# Antibody Fv variants against TonB

The target was the energy transducer TonB from Desulfovibrio sp.

Target sequence: MEAPDTTVGGGGLNDVYMGQVMLAVRPNWSFTSATRLNLVCVVRVKVNLQGEVEKVDVTQSSGNAQYDSSAANAIWRTSRAGAFPPPPSEQYTELDLVFTLNELMGR

Starting Fv, with heavy (HC) and light (LC) chains each numbered sequentially: VH: QVQLVQSGAEVKKPGSSVKVSCKASGGTFSKYGISWVRQAPGQGLEWMGGISPKLGLTNYAQKFQGRVTITADESTSTAYMELSSLRSEDTAVYYCARGRRITFYDAFAVWGQGTTVTVSS VL: QSVLTQPPSVSEAPRQRVTISCSGSSSNIGNSEVNWYQQLPGKAPKLLIYYDDRRASGVSDRFSGSKSGTSASLAISGLQSEDEADYYCAALDHSLNAAVFGGGTQLTVL

Modelled complex:
Amino acid sequence: MEAPDTTVGGGGLNDVYMGQVMLAVRPNWSFTSATRLNLVCVVRVKVNLQGEVEKVDVTQSSGNAQYDSSAANAIWRTSRAGAFPPPPSEQYTELDLVFTLNELMGR
Amino acid sequence: QVQLVQSGAEVKKPGSSVKVSCKASGGTFSKYGISWVRQAPGQGLEWMGGISPKLGLTNYAQKFQGRVTITADESTSTAYMELSSLRSEDTAVYYCARGRRITFYDAFAVWGQGTTVTVSS
Amino acid sequence: QSVLTQPPSVSEAPRQRVTISCSGSSSNIGNSEVNWYQQLPGKAPKLLIYYDDRRASGVSDRFSGSKSGTSASLAISGLQSEDEADYYCAALDHSLNAAVFGGGTQLTVL
Repeated sequence: MEAPDTTVGGGGLNDVYMGQVMLAVRPNWSFTSATRLNLVCVVRVKVNLQGEVEKVDVTQSSGNAQYDSSAANAIWRTSRAGAFPPPPSEQYTELDLVFTLNELMGR
Repeated sequence: QVQLVQSGAEVKKPGSSVKVSCKASGGTFSKYGISWVRQAPGQGLEWMGGISPKLGLTNYAQKFQGRVTITADESTSTAYMELSSLRSEDTAVYYCARGRRITFYDAFAVWGQGTTVTVSS
Repeated sequence: QSVLTQPPSVSEAPRQRVTISCSGSSSNIGNSEVNWYQQLPGKAPKLLIYYDDRRASGVSDRFSGSKSGTSASLAISGLQSEDEADYYCAALDHSLNAAVFGGGTQLTVL
């Protein structure tokens, strides 16, 4: 029915699978900027039942193209490394991942 | 079963403002995005903007930027849309709608009943 | 001027099949999911199809959606008089950072 939503940026988890996804993705994320803005983007991810990412789409831009790209790239890197957790069911094959800069930076 | 109940019809003079409310019942308010869509008489649907209370984000269609303000009050499960500097072209039915996702751009599964705003001198 | 282009009207006989087209661009339909709404006269819109081809809860399997490239289509089979309504496609437009609707299609069942 609905794809699960999640808030990402440190430790807020909506369910077990979404937590596993962000734990796998975060090490592949990097962003170098002096900005003090708390940038937020939302990235829609299509993934098959084997954990292979098929589509990555920034559905809510942060207003910062480099930040948006950093989020999308983190997801692709995770998939290419074979580290994206396989979804437990078809309900988890379309995900919304929230990239909150302050949470990702630990601030 | 989620319902969105909007405030009643309004008649306004040009140059004034209107604030329409949208109260959610029967579900979690802050988890989903709320959008505002209007429809002028005999015309199509037009997205005005939306709010994601959980993310603390709002966005507005460029046409309404500077005239529209969308807010939410989680304690009353109510979203608001305020449109200022009204003119006759703003005569329309204003709908609130709730999506199925944390953002506010798509899959509007629940709609309010609509609020008619008439702008006349 | 709507960002998504729909025919202003379509008509077809009862029990027949009709399609309603929706034409967009790479900034919207080409890179985001399409939703379809039905609006009966005097009523609020109702979600029919989301994520290109998924039916909303309670929507008859006579309604189906599809997408190819920058165009989408809503098909309605077994037409009934109750299907007379306005139909709107919608999508996120990445260039405008906004939801965009088609101009709407009035369906008449003759």

The structures and binding effects described here, however plausible, were computed rather than measured.

## CDR-L2 and the heavy-chain loops

The first variant, LC Y51F, removed the hydroxyl from a CDR-L2 tyrosine that lay against target R44. Computed binding was essentially unchanged, and the starting design remained the running best. The phenylalanine kept that contact and also reached target E94, suggesting that the hydroxyl contributed little.

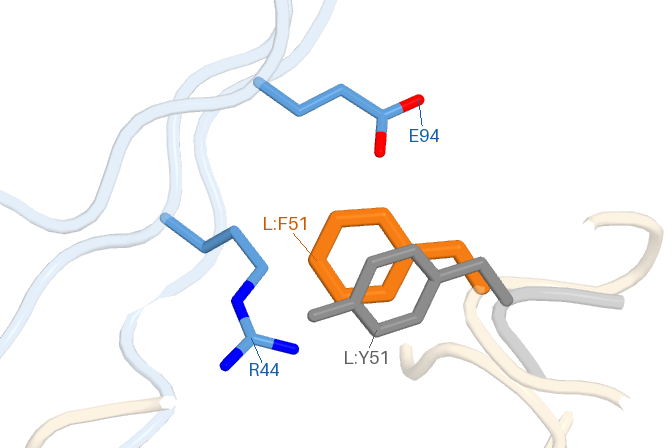
LC Y51F beside target R44 and E94, with the old side chain gray, the new one orange and target residues blue. Throughout, dashed lines are the polar contacts of just the one model drawn; the text counts only contacts that most of the models share.

HC K31R replaced a CDR-H1 lysine that had no stable contact with the target. Computed binding went up, and this variant became the running best. The arginine lay against target D5 and formed a salt bridge with it, although HC R101 stopped packing against target D96. The longer reach and broad guanidinium group probably suited the acidic N-terminal loop.

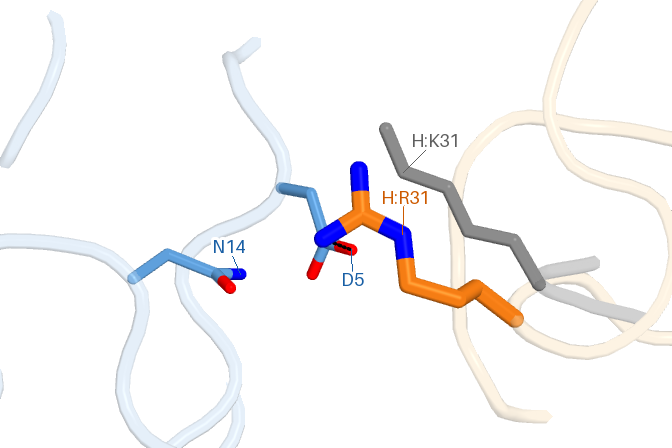
HC K31R with target D5 and N14.

In CDR-H3, HC R100Y altered an arginine that rested on target E2 and paired with its charge. The variant ranked about level and was not kept. The tyrosine lay against target E2 and A3, while LC E33 gained a salt bridge to target K55. These contacts may have offset the lost ion pair.

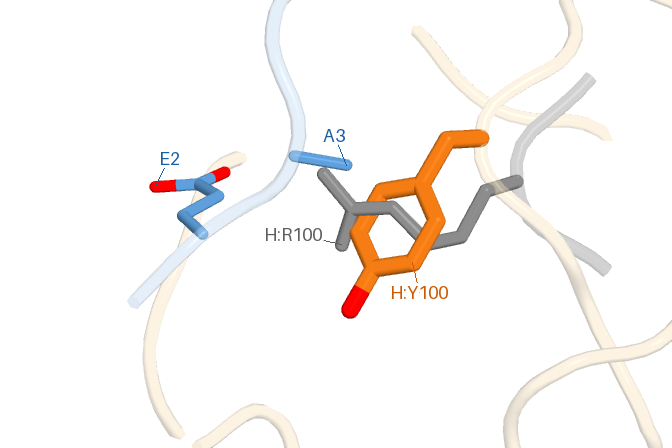
HC R100Y with target E2 and A3.

HC F104L changed a CDR-H3 ring that only grazed target Q60. The mutation was predicted to diminish binding and was dropped. The leucine packed against Q60 and hydrogen-bonded to it through its backbone, but HC Y105 lost its own hydrogen bond to that residue. With further contacts gained elsewhere, the decline had no clear explanation.

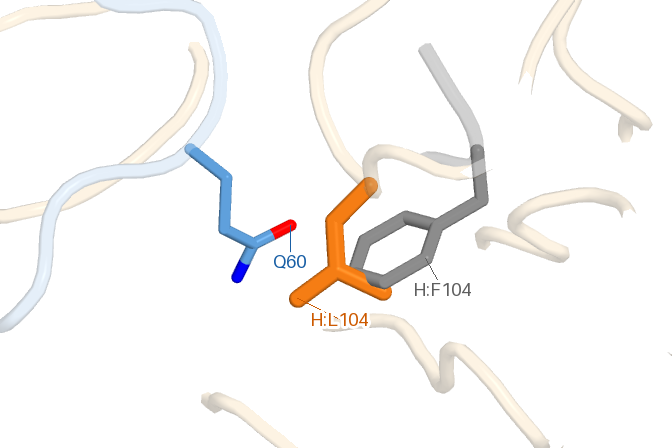
HC F104L with target Q60.

## CDR-L3 and the target strands

LC H94K replaced a CDR-L3 histidine that hydrogen-bonded to target D57. It was predicted to boost binding and joined HC K31R in the running best. The lysine formed a salt bridge with D57, probably because a fully charged amine complemented the carboxylate better than a mostly neutral histidine. Elsewhere, HC R31 gained a hydrogen bond to the backbone of target A3, and HC R101 to target T6 and the E94 backbone, while some contacts with target Q60 and R44 disappeared.

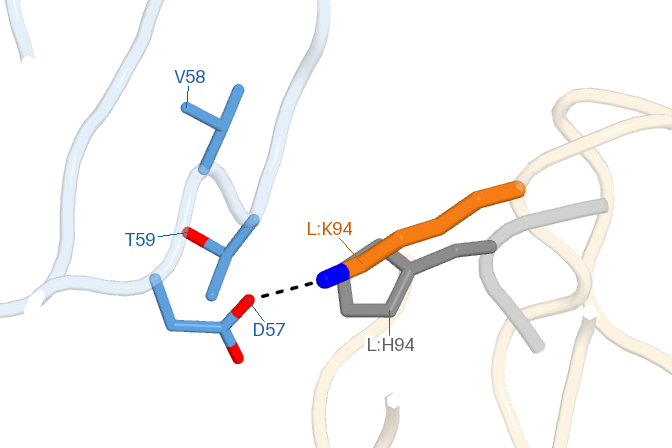
LC H94K with target D57, V58 and T59.

HC T103K lengthened a CDR-H3 residue nestled against target V42 and Q60. The variant ranked far worse and was set aside. No reliable pose emerged, but a long, charged side chain plausibly fitted poorly where a compact threonine had met a valine.

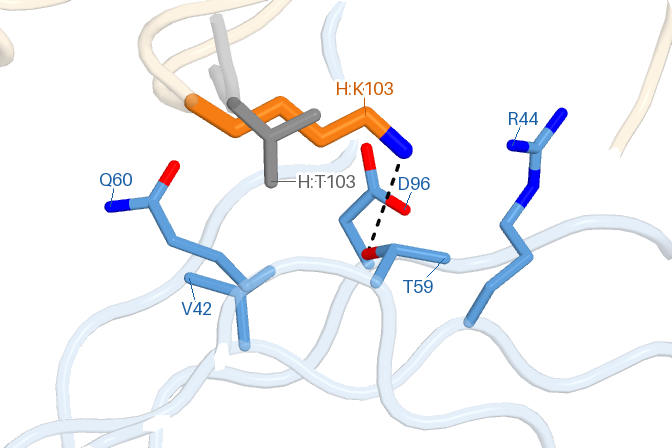
HC T103K with target V42, R44, T59, Q60 and D96.

## Charged contacts and their neighbours

HC R31Y was combined with LC E33K. The arginine had by now formed salt bridges to target E2 and D5, and the CDR-L1 glutamate to target R44 and K55. Computed binding fell sharply, so neither mutation was kept. The complex could not be modelled with confidence. Both sets of ion pairs were presumably lost, and the lysine would have faced like charges, but the two effects could not be separated.

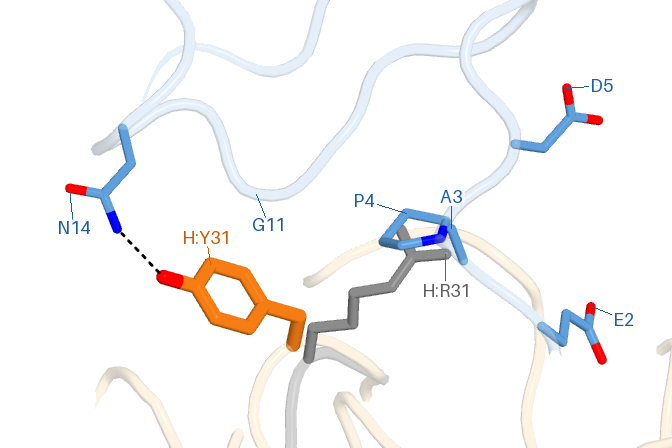
HC R31Y with target E2, A3, P4, D5, G11 and N14.

The next variant paired HC L57V, at a CDR-H2 contact with target V40, with HC R101K, at an arginine that engaged target T6, E94 and D96. Together they were expected to hurt binding and were discarded. The valine still met V40, and the lysine kept the hydrogen bonds and packing but not the salt bridge to D96. That loss may have mattered, as may the smaller side chain at HC position 57.

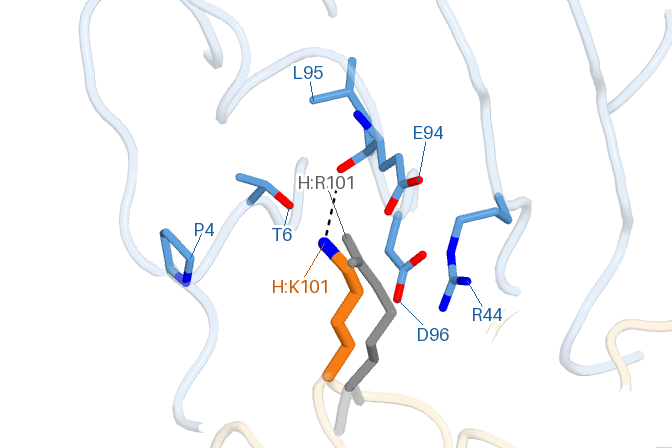
HC R101K with target P4, T6, R44, E94, L95 and D96.

HC R31Y, again at the arginine holding target E2 and D5, was then coupled with LC R54K. This CDR-L2 arginine paired with target E94 but lay near the positive target residues R44 and K46. The variant ranked much worse and was not retained. In a shifted pose, the tyrosine merely brushed target V8 and the lysine made no lasting contact. Losing the hold on the acidic loop was a likely cause, though R31Y was never tested alone.

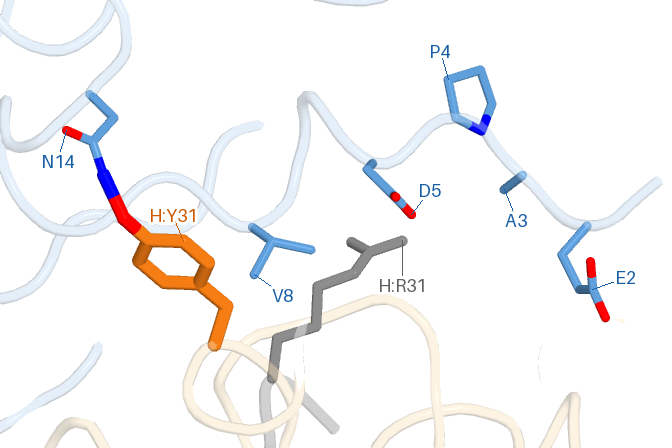
HC R31Y with target E2, A3, P4, D5, V8 and N14.

HC F104L and LC Y51F were next applied together, at rings that rested on target Q60 and R44, respectively. Computed binding dropped steeply, and the running best stood. The binder moved, leaving the leucine scarcely in contact with Q60 and the phenylalanine against target K46 and E94. HC R31 also lost much of its grip on the N-terminal loop. The earlier single mutations pointed toward F104L, although they had been made in different backgrounds.

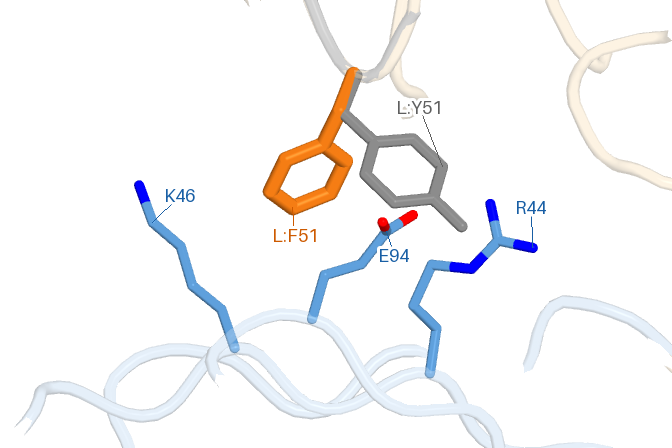
LC Y51F with target R44, K46 and E94, the old binder laid onto the new pose.

## CDR-H2, CDR-L1 and the middle of CDR-H3

HC L57D put a carboxylate in place of the leucine lying on target V40. It was predicted to diminish binding greatly and was abandoned. No dependable pose was obtained, but pressing a charge against a nonpolar valine would probably have cost hydration without supplying a partner.

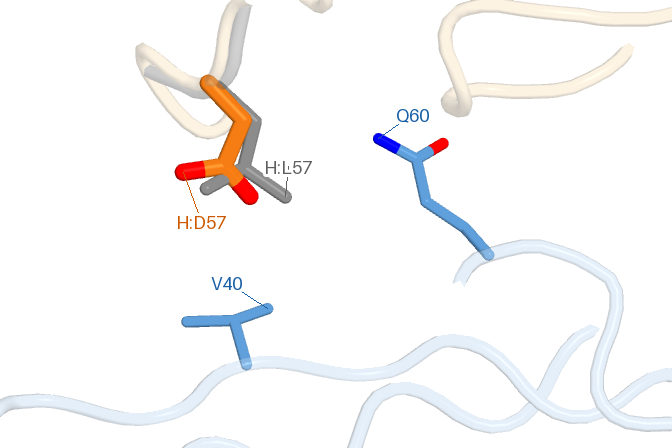
HC L57D with target V40 and Q60, the variant laid onto the earlier design's pose.

LC E33Q neutralized the glutamate that paired with target R44 and K55 while preserving its size. This variant ranked far worse and was not carried forward. The glutamine offered only a hydrogen bond to R44, which suggested that this basic patch needed the negative charge itself.

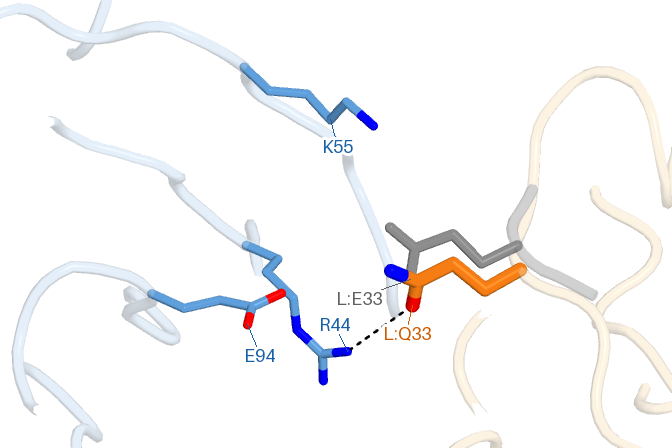
LC E33Q with target R44, K55 and E94.

HC I102T made a CDR-H3 residue lying against target T7 smaller and more polar. Computed binding went down markedly, leaving the running best in place. The threonine still met T7, but HC R31 lost its links to target E2 and A3. The isoleucine may have helped to position the N-terminal loop, though the local contact alone did not explain so large a change.

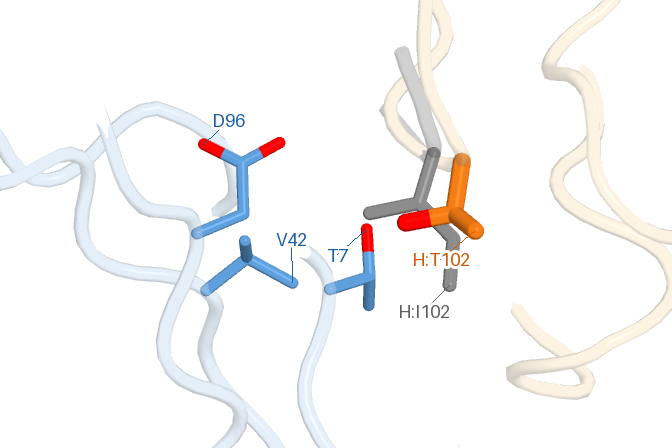
HC I102T with target T7, V42 and D96.

HC L55R replaced the CDR-H2 leucine that covered target V98. It was expected to hurt binding badly and was rejected. The pose changed, the arginine only skimmed target T7 and T100, and HC R31 and R101 lost hydrogen bonds. As at HC position 57, a charged group seemed a poor substitute for a nonpolar contact with valine.

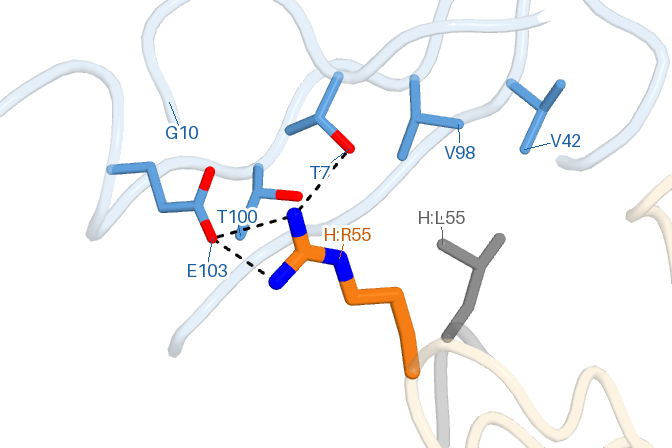
HC L55R with target T7, G10, V42, V98, T100 and E103.

## Around target E2 and R44

HC R98Y altered an arginine at the base of CDR-H3 that was in marginal contact with target E2. The variant ranked worse and was not adopted. The tyrosine was equally peripheral, but the binder shifted and HC R31 lost contacts with target E2, A3 and D5. The arginine may have acted indirectly, through its charge or by supporting the loop.

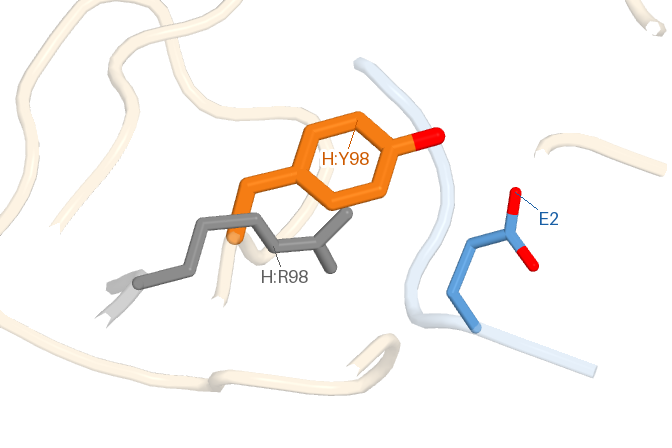
HC R98Y with target E2.

LC E33L exchanged the acidic partner of target R44 and K55 for a hydrocarbon side chain. Computed binding declined steeply, and the glutamate was kept. In an altered pose, the leucine made only glancing contact with R44. Like the glutamine, it could not form salt bridges, which reinforced the case for a negative charge here.

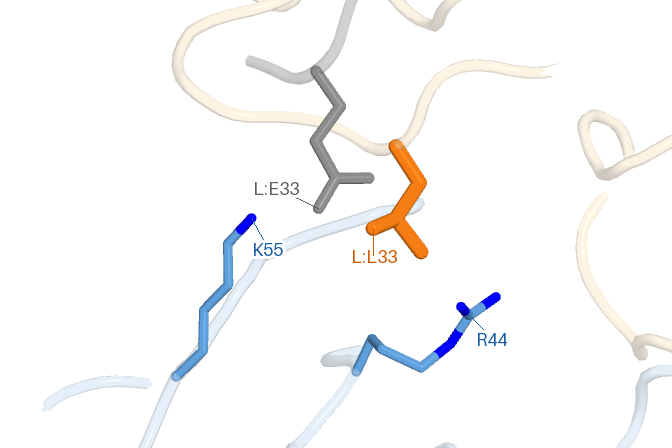
LC E33L with target R44 and K55.

HC G27N and HC Y32G changed two CDR-H1 residues at the fringe of target E2. The pair was predicted to diminish binding severely and was discarded. Neither new residue held a contact, the pose moved, and HC R31 again lost contacts with target E2, A3 and D5. Removing one glycine and introducing another could have reshaped the loop that presented R31.

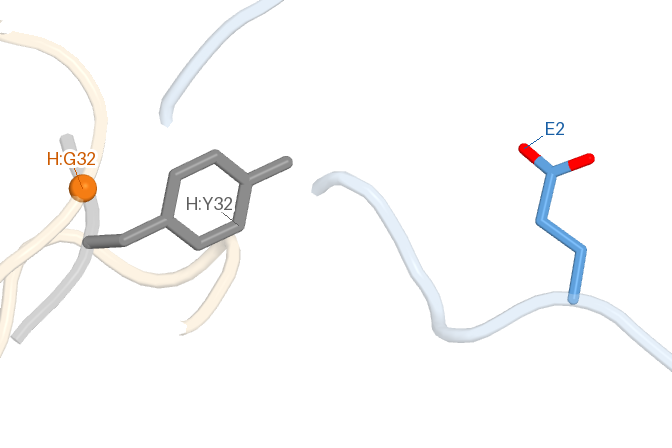
HC Y32G with target E2.

LC Y51A was combined with LC R54E in CDR-L2. The tyrosine had rested on target R44, while the arginine had paired with target E94 close to R44 and K46. Computed binding went up, and the variant became the running best. The alanine just reached K46 and the glutamate had no persistent contact, but HC R100 formed a salt bridge with E94 and HC R101 packed against it. Relief of charge repulsion or extra room for CDR-H3 could have been responsible, and neither mutation could be credited alone.

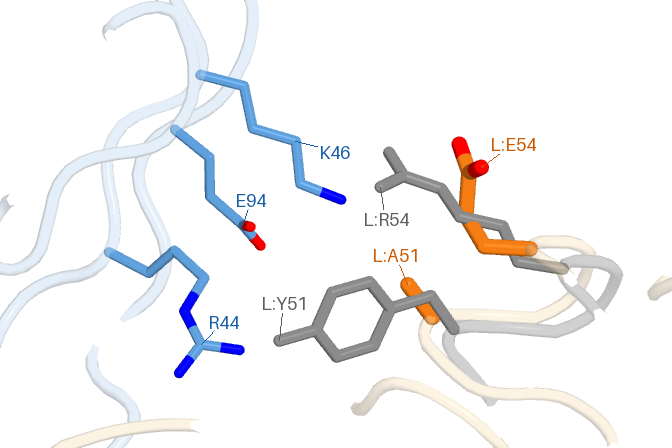
LC Y51A and R54E with target R44, K46 and E94.

## What the target wants from a binder

The best design overall carried HC K31R with LC Y51A, R54E and H94K, and it ranked far better than the start.

Final sequence: VH: QVQLVQSGAEVKKPGSSVKVSCKASGGTFSRYGISWVRQAPGQGLEWMGGISPKLGLTNYAQKFQGRVTITADESTSTAYMELSSLRSEDTAVYYCARGRRITFYDAFAVWGQGTTVTVSS VL: QSVLTQPPSVSEAPRQRVTISCSGSSSNIGNSEVNWYQQLPGKAPKLLIYADDERASGVSDRFSGSKSGTSASLAISGLQSEDEADYYCAALDKSLNAAVFGGGTQLTVL

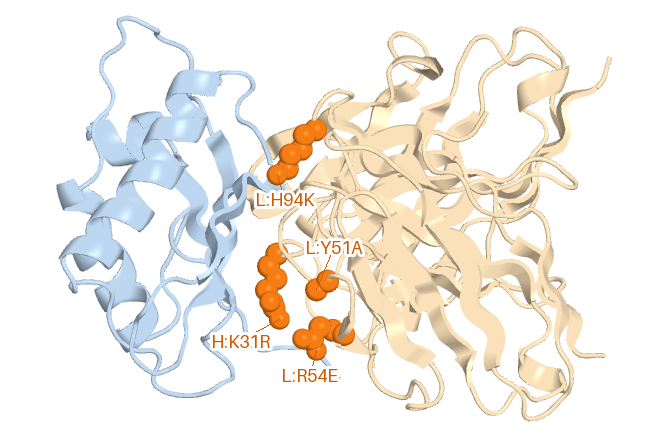
The final complex, with the target pale blue, the binder pale orange and side chains that differ from the start as orange spheres.

The predictions favored charges matched to each part of the target. Arginine at HC position 31 engaged target E2 and D5, supported by HC R98 at E2. HC R101 paired with target E94 and D96, and LC K94 with target D57. The basic patch called for an acid at LC position 33, which in the final model met target R44 and K46, while HC D106 also paired with R44. Nearby, a small LC residue 51 and an acidic LC residue 54 were favored as a pair.

The uncharged contacts favored leucines at HC positions 55 and 57 against target V98 and V40, HC I102 against target T7, a compact HC T103 against target V42, and HC F104 beside target Q60. The changes to avoid, on these predictions, were placing charges against the valines, neutralizing LC E33, shrinking HC I102 or F104, and disturbing the residues that appeared to hold HC R31 on the N-terminal loop.